# Minibinder variants against the RRM domain of Multiple RNA-binding domain-containing protein 1

The starting design was a 77-residue helical minibinder that laid helices 1 and 4 across the β-sheet of its target, an RRM domain of Multiple RNA-binding domain-containing protein 1 from Cryptococcus neoformans var. neoformans serotype D.

Target sequence: SRLIFLNLPSTLNPDTFRKTLLSPATLKSTTITDTKLVPKRRFAFVGYKDAEEAQKVKEWFDGTYAFGGGKVKVDFVKD

Starting design: SSSFNWREFGEMLVDLIEAFEVDPEAARRLRSALKEKSEEELREIVLRYIVYVLERGGASRSDIESALRYGAEEYAQ

Structure prediction before any mutation:
């Protein structure tokens, strides 16, 4: 399952992004299959091994300021 | 009659084509059109590139489509 993250800081680098995604205790066990960060456009895509993990991540980050910028929007990538 | 900003949407599309490595030549051609064409001309051009990029996106098509959907919301007026 895949998430899109919107309204990310344009200064965000891939290492910081990945570290933040795994920093909550409840998310340390999640398995990120791939990331695509586009800082210029302030969005990213993150793959997870299953929808249950992706849902936890969405619930944790959506509507938060966790990446040090504006309020982040997180949603499922639709097929 | 729409006030949709086709130039800004087109610039986003160039960045998506490059980020997902869809087709470097397509990115170059679209960038040139964005510099040289009027706003009126850009609507049809950008729409054609949207179709092309989604057809060529492969495994990345769903990601590209999601980015385009959110981008369309941002640039609509």
């Amino acid at each position: 399952s895949r998430l899109i993250f919107l309204n990310l800081p344009s200064t965000l680098n891939p290492d910081t992004f990945r570290k933040t995604l795994l920093s909550p205790a409840t998310l340390k066990s999640t398995t990120i299959t791939d990331t695509k960060l586009v800082p210029k456009r302030r969005f990213a895509f993150v793959g997870y091994k299953d929808a249950e993990e992706a849902q936890k991540v969405k619930e944790w980050f959506d509507g938060t300021y966790a990446f040090g910028g504006g309020k982040v929007k997180v949603d499922f990538v639709k097929d | 009659s729409s006030s949709f900003n086709w130039r800004e949407f087109g610039e986003m599309l160039v960045d998506l084509i490059e980020a997902f490595e869809v087709d470097p030549e397509a990115a170059r051609r679209l960038r040139s059109a964005l510099k040289e064409k009027s706003e009126e001309e850009l609507r049809e051009i950008v729409l054609r590139y949207i179709v092309y990029v989604l057809e060529r996106g492969g495994a990345s098509r769903s990601d590209i489509e999601s980015a385009l959907r959110y981008g369309a919301e941002e640039y609509a007026q």

On binder helix 1, D15 formed salt bridges with target K40 and R41, L16 rested on target F43, and F20 lay against target K36 and F45. On helix 4, D63 paired with target R2, A67 touched target F43, and Y70 covered target I4, L6 and K73 while hydrogen bonding to target D75.

All structures and effects here came from computational prediction, without experimental confirmation. Each variant was built on, and compared with, the best design so far, called the template. Mutations always refer to the binder.

## 1. L16A, D63P, A67M

L16A/D63P/A67M — predicted call: far worse. The binder could not be placed reliably. In the template, L16 and A67 had touched target F43, and D63 had paired with target R2. A smaller side chain, a proline within a helix or a crowding methionine could each have been responsible.

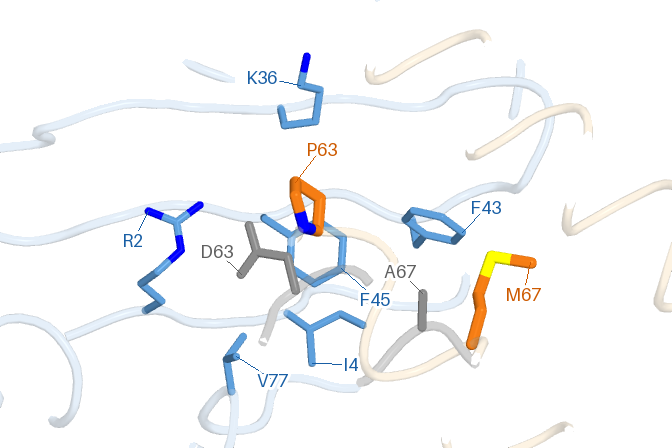
D63P and A67M laid onto the template's pose, with old side chains gray, new ones orange, and target residues including R2, F43 and F45 blue. The close-ups each come from a single predicted structure, whose polar contacts are dashed; a bond that most other predictions lack is treated as absent in the text.

## 2. R61A

Note: R61A was expected to weaken the complex greatly. R61, on helix 4, had no lasting contact with the target, yet the variant had no dependable binding mode. The contacts did not explain this result.

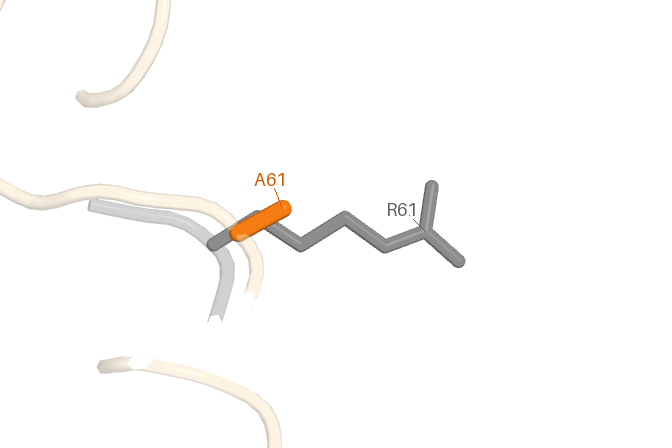
R61A, with no target residue close enough to draw.

## 3. D15G, L16M, A67I

In the D15G/L16M/A67I variant, the modelled interaction was much weakened, and no convincing complex emerged. Glycine removed the carboxylate that had paired with target K40 and R41, and may have loosened helix 1. The other mutations reshaped the surface facing target F43, so the cause remained open.

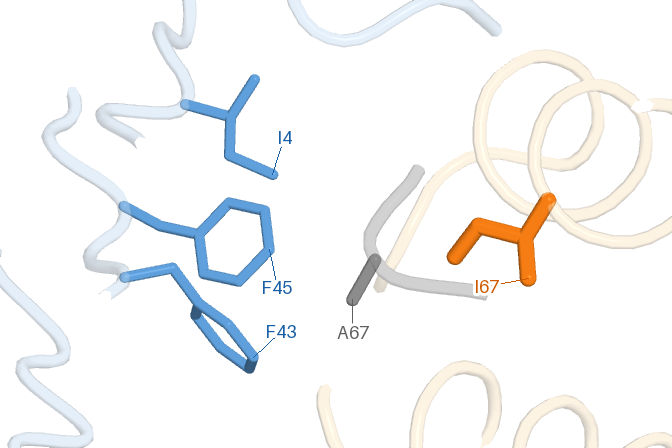
A67I laid onto the template's pose, beside target I4, F43 and F45.

## 4. M12Y, S62R, A76L

The M12Y/S62R/A76L variant was predicted to bind better and became the template. On helix 1, Y12 kept methionine's contact with target R41 and also reached target F43. On helix 4, S62 had only grazed the target's C-terminal tail, whereas R62 formed a salt bridge with D79 there. Loop position 76 stayed off the interface.

Binder S66 and A67 also gained contact with target F45, while Y70 lost target K73. Both the aromatic ring and the charge pair plausibly helped, but neither was tested alone.

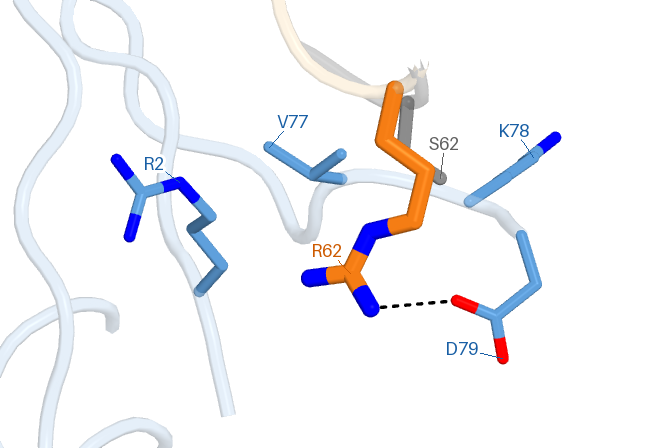
S62R beside target R2, V77, K78 and D79.

## 5. S66T

S66T — predicted call: better. Serine on helix 4 had touched target F45, and threonine reached target I4 as well. Its extra methyl group probably filled a little space on this hydrophobic part of the sheet. The mutation was carried forward.

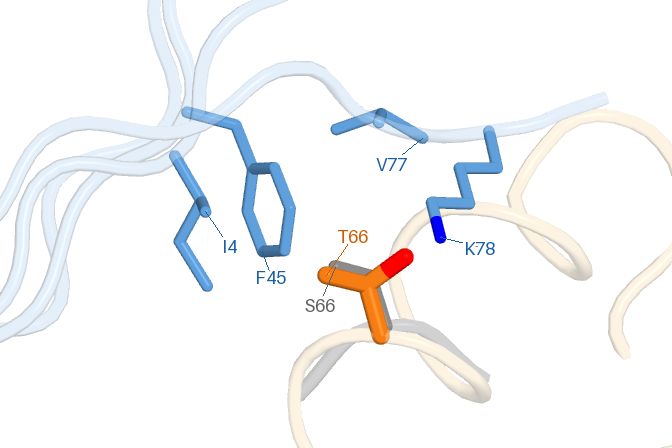
S66T beside target I4, F45, V77 and K78.

## 6. F20R, R62K, Y70I

Note: F20R/R62K/Y70I was expected to weaken the complex severely. The binder's position became uncertain. F20 had lain against target K36 and F45, R62 against target V77 and D79, and Y70 over target I4 and L6, with a hydrogen bond to target D75. Losing both aromatic rings seemed a likelier cause than the conservative lysine swap.

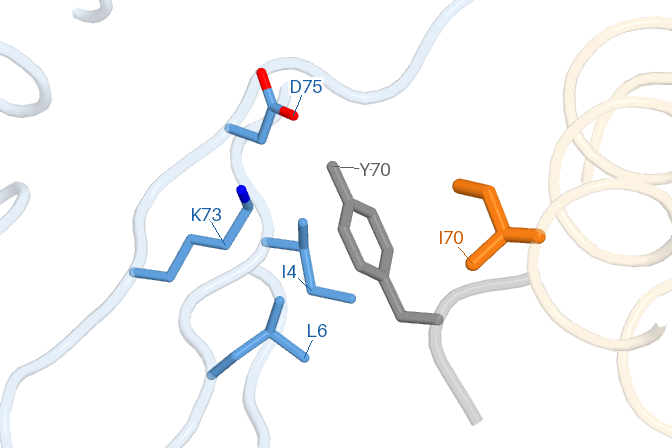
Y70I laid onto the template's pose, beside target I4, L6, K73 and D75.

## 7. R61A

In the R61A variant of the updated template, the predicted interaction was preserved, and the template stayed as it was. Neither side chain engaged the target steadily. The same mutation had been very costly in variant 2, so the mutations adopted since may have made the design more tolerant.

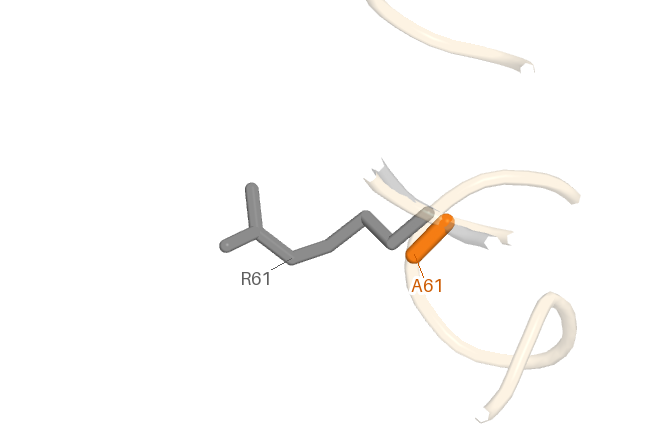
R61A, with no target residue within drawing range.

## 8. E11W, D63Y, A67Y

The E11W/D63Y/A67Y variant was predicted to bind far worse, with no trustworthy placement. E11 had made a backbone hydrogen bond with target R41, D63 had paired with target R2, and A67 had sat against target F43 and F45. The large rings may have overfilled the interface, and D63Y also removed a complementary charge.

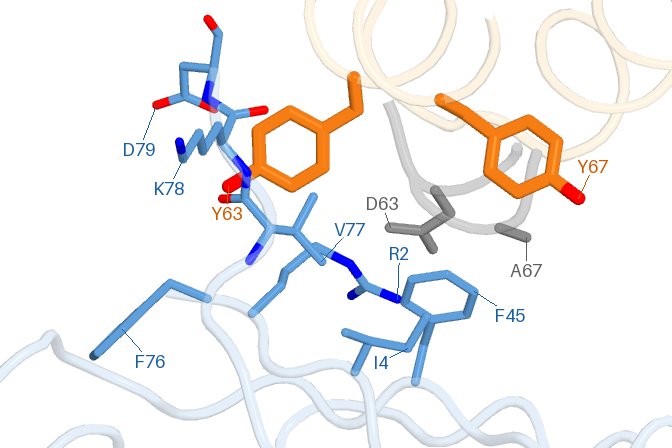
D63Y and A67Y laid onto the template's pose, near target R2, I4, F45 and V77.

## 9. F20Y, R62M, A67P

F20Y/R62M/A67P — predicted call: far worse. The binder moved. Y20 kept target F45 but left K36 for target R2, V77 and K78. M62 only brushed target K78, and P67 met target I4 instead of F43 and F45. Binder A19 lost its hold on target K36 and V38. The new hydroxyl may have favored another position, or proline may have distorted helix 4.

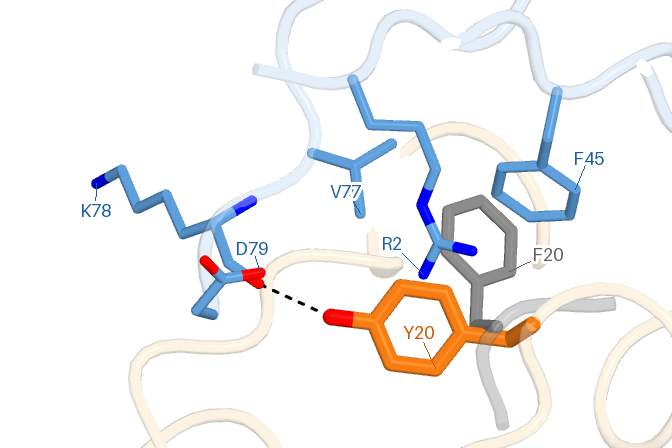
F20Y with the old binder laid onto the new pose, near target R2, F45, V77 and K78.

## 10. Y70R

Note: Y70R was expected to weaken the complex. Arginine kept contact with target L6 and formed a salt bridge with target D75, but it lost target I4 and brought a positive charge close to target K73. The salt bridge apparently did not make up for the repulsion and the missing ring.

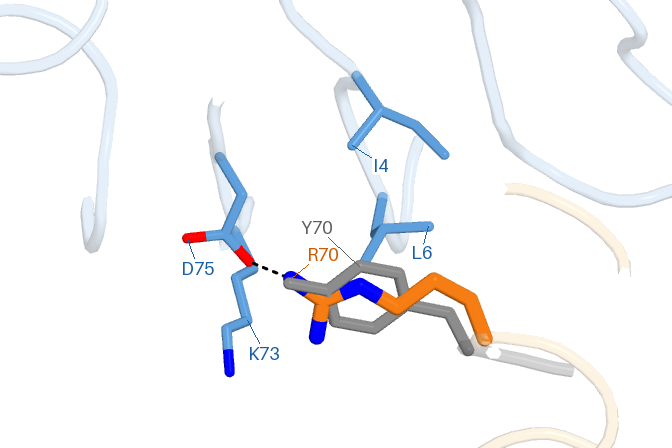
Y70R beside target I4, L6, K73 and D75.

## 11. F4N, E44N, E55R

In the F4N/E44N/E55R variant, the computed interaction was strengthened, and all three mutations entered the template. Position 4 lay in a loop and the others on helix 3, none in steady contact with the target before or after. Elsewhere, F20 gained target F43 and D63 added packing against target R2. Any benefit was presumably indirect and could not be assigned to one mutation.

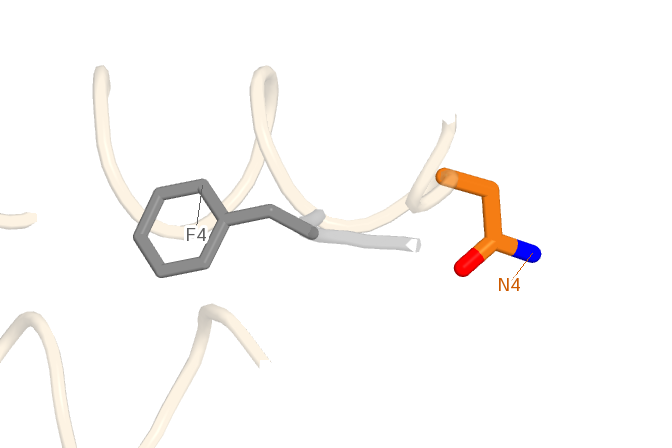
F4N with the old binder laid onto the new pose and no target residue near enough to show.

## 12. L47K

The L47K variant was predicted to bind far worse. Neither residue at this helix 3 position held a target contact, but the binder shifted and F20 lost target F43. Leucine may have supported the helical bundle at a site where a charged side chain fitted poorly.

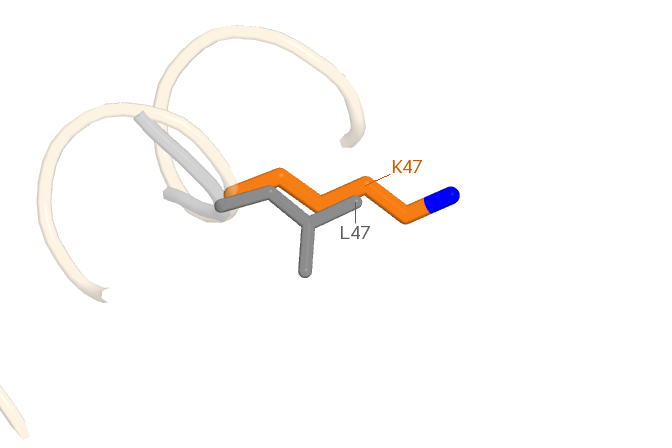
L47K with the old binder laid onto the new pose and no target residue in range.

## 13. F20W

F20W — predicted call: far worse. Tryptophan kept target F45, lost target K36 and F43, and made a backbone hydrogen bond with target R2. As the binder moved, D15 lost its salt bridge with target K40, and binder E21 approached the like-charged target D34. The larger ring probably did not fit phenylalanine's space.

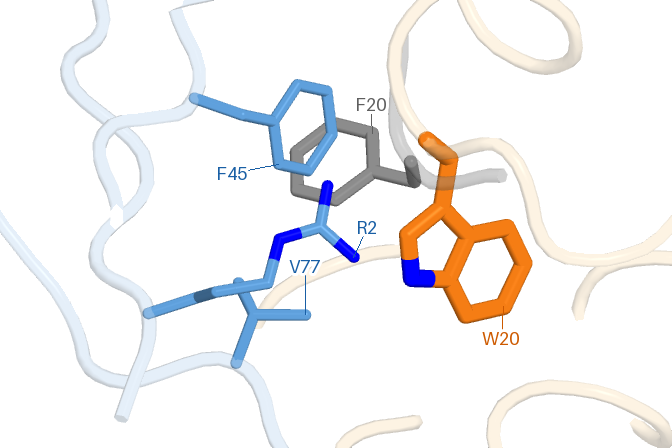
F20W with the old binder laid onto the new pose, near target R2, F45 and V77.

## 14. N5P, R69Y, E73K

Note: N5P/R69Y/E73K was expected to leave the complex about as strong, and was not adopted. Position 5 on helix 1 and positions 69 and 73 on helix 4 made no persistent target contact. Packing of F20 against target F43 and of D63 against target R2 lapsed without evident cost.

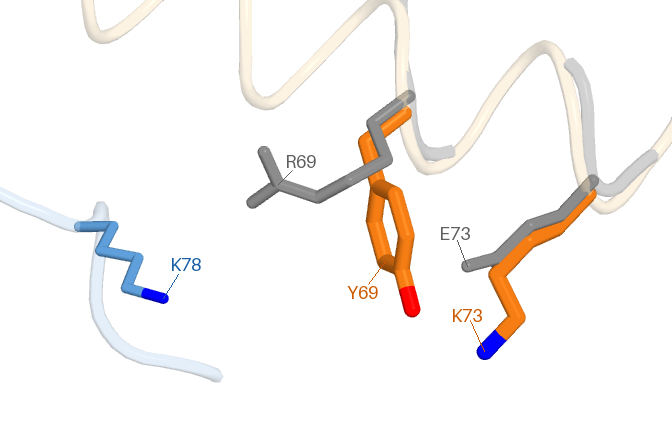
R69Y and E73K, with target K78.

## 15. R69Y

In the R69Y variant, the modelled interaction was preserved, and the template was retained. Tyrosine, like arginine, stayed off the interface. The same F20 and D63 packing disappeared as in variant 14, suggesting that it did not by itself explain the gain in variant 11.

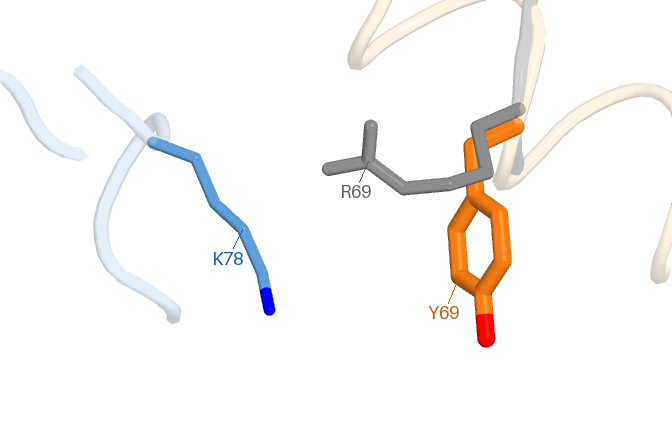
R69Y, with target K78.

## 16. A33L, K35E, Q77N

The A33L/K35E/Q77N variant was predicted to bind about as well, and was not carried forward. Positions 33 and 35 on helix 2 and position 77 at the binder's end had no regular target contact, which may be why even a charge reversal was tolerated.

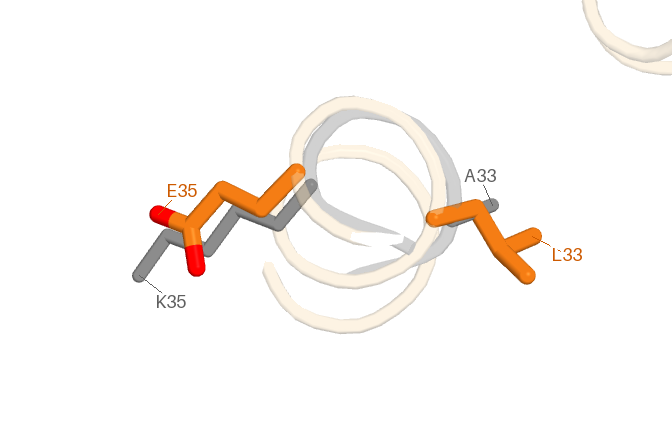
A33L and K35E, with no target residue close enough to draw.

## 17. F20Y, R62W, D63A

F20Y/R62W/D63A — predicted call: far worse. No reliable arrangement was found. Alanine removed the charge that had paired with target R2, tryptophan replaced the arginine beside target V77, and tyrosine added a hydroxyl to the ring that had met target K36, F43 and F45. Their separate effects were unresolved.

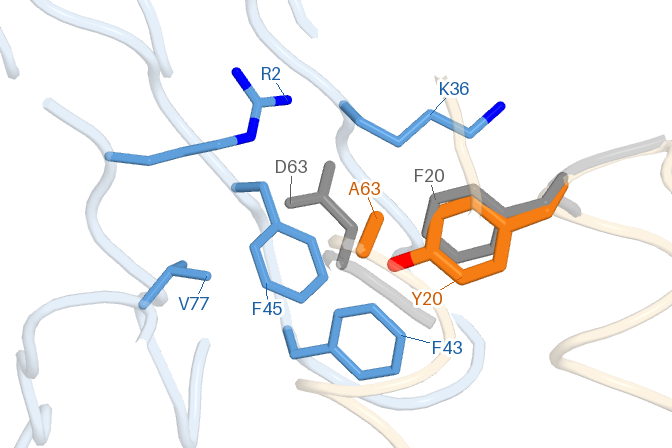
F20Y and D63A laid onto the template's pose, near target R2, K36, F43 and F45.

## 18. N5P

Note: N5P was expected to leave the complex essentially unchanged, and was not kept. Position 5 remained off the interface, and only D63's packing against target R2 was lost. Proline is often tolerated at the start of a helix, which probably applied here.

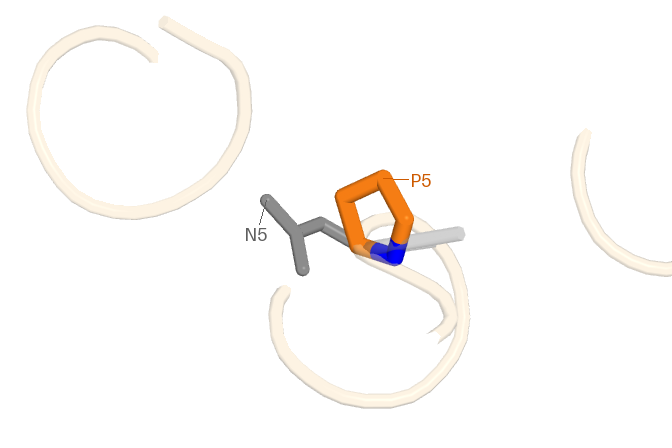
N5P, with no target residue near enough to show.

## 19. A33L

In the A33L variant, the predicted interaction was preserved, and the template stood. Neither side chain at this helix 2 position engaged the target, in agreement with variant 16.

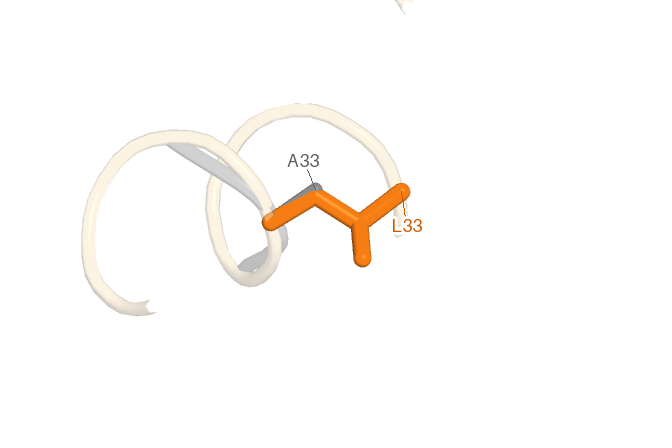
A33L, with no target residue within drawing range.

## Final design

The best design was variant 11, carrying F4N, M12Y, E44N, E55R, S62R, S66T and A76L. It was predicted to bind far better than the starting design, with a confidently modelled interface.

Final sequence: SSSNNWREFGEYLVDLIEAFEVDPEAARRLRSALKEKSEEELRNIVLRYIVYVLRRGGASRRDIETALRYGAEEYLQ

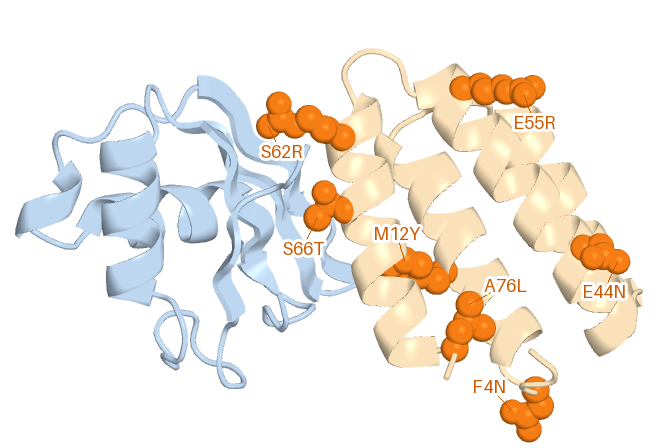
The final complex, with the target pale blue, the binder pale orange and side chains that differ from the start as orange spheres.

## What this target wants from a binder

The predictions favored close hydrophobic coverage of target I4, L6, F43 and F45. Helix 1 supplied an aromatic Y12, an aliphatic L16 and phenylalanine at 20. Helix 4 supplied threonine rather than serine at 66, a small A67, and Y70, which combined ring packing with a hydrogen bond to target D75. Only S66T was shown to help on its own.

Around that patch, the favored designs kept acidic side chains at binder 15, facing target K40 and R41, and at 63, facing target R2. The long R62 reached the target's tail, though it ended up against V77 without its earlier salt bridge. Hydrogen bonds linked binder E11 and Y75 to target R41, and binder A19 to target K36.

The predictions argued against tryptophan at binder 20, arginine at 70 and lysine at 47. They also disfavored every variant that removed D15 or D63, enlarged A67, or put proline at 63 or 67, although those changes came only in combinations. Positions 5, 33 and 69 tolerated the substitutions tried, but a lack of target contact did not guarantee that a position was free to change.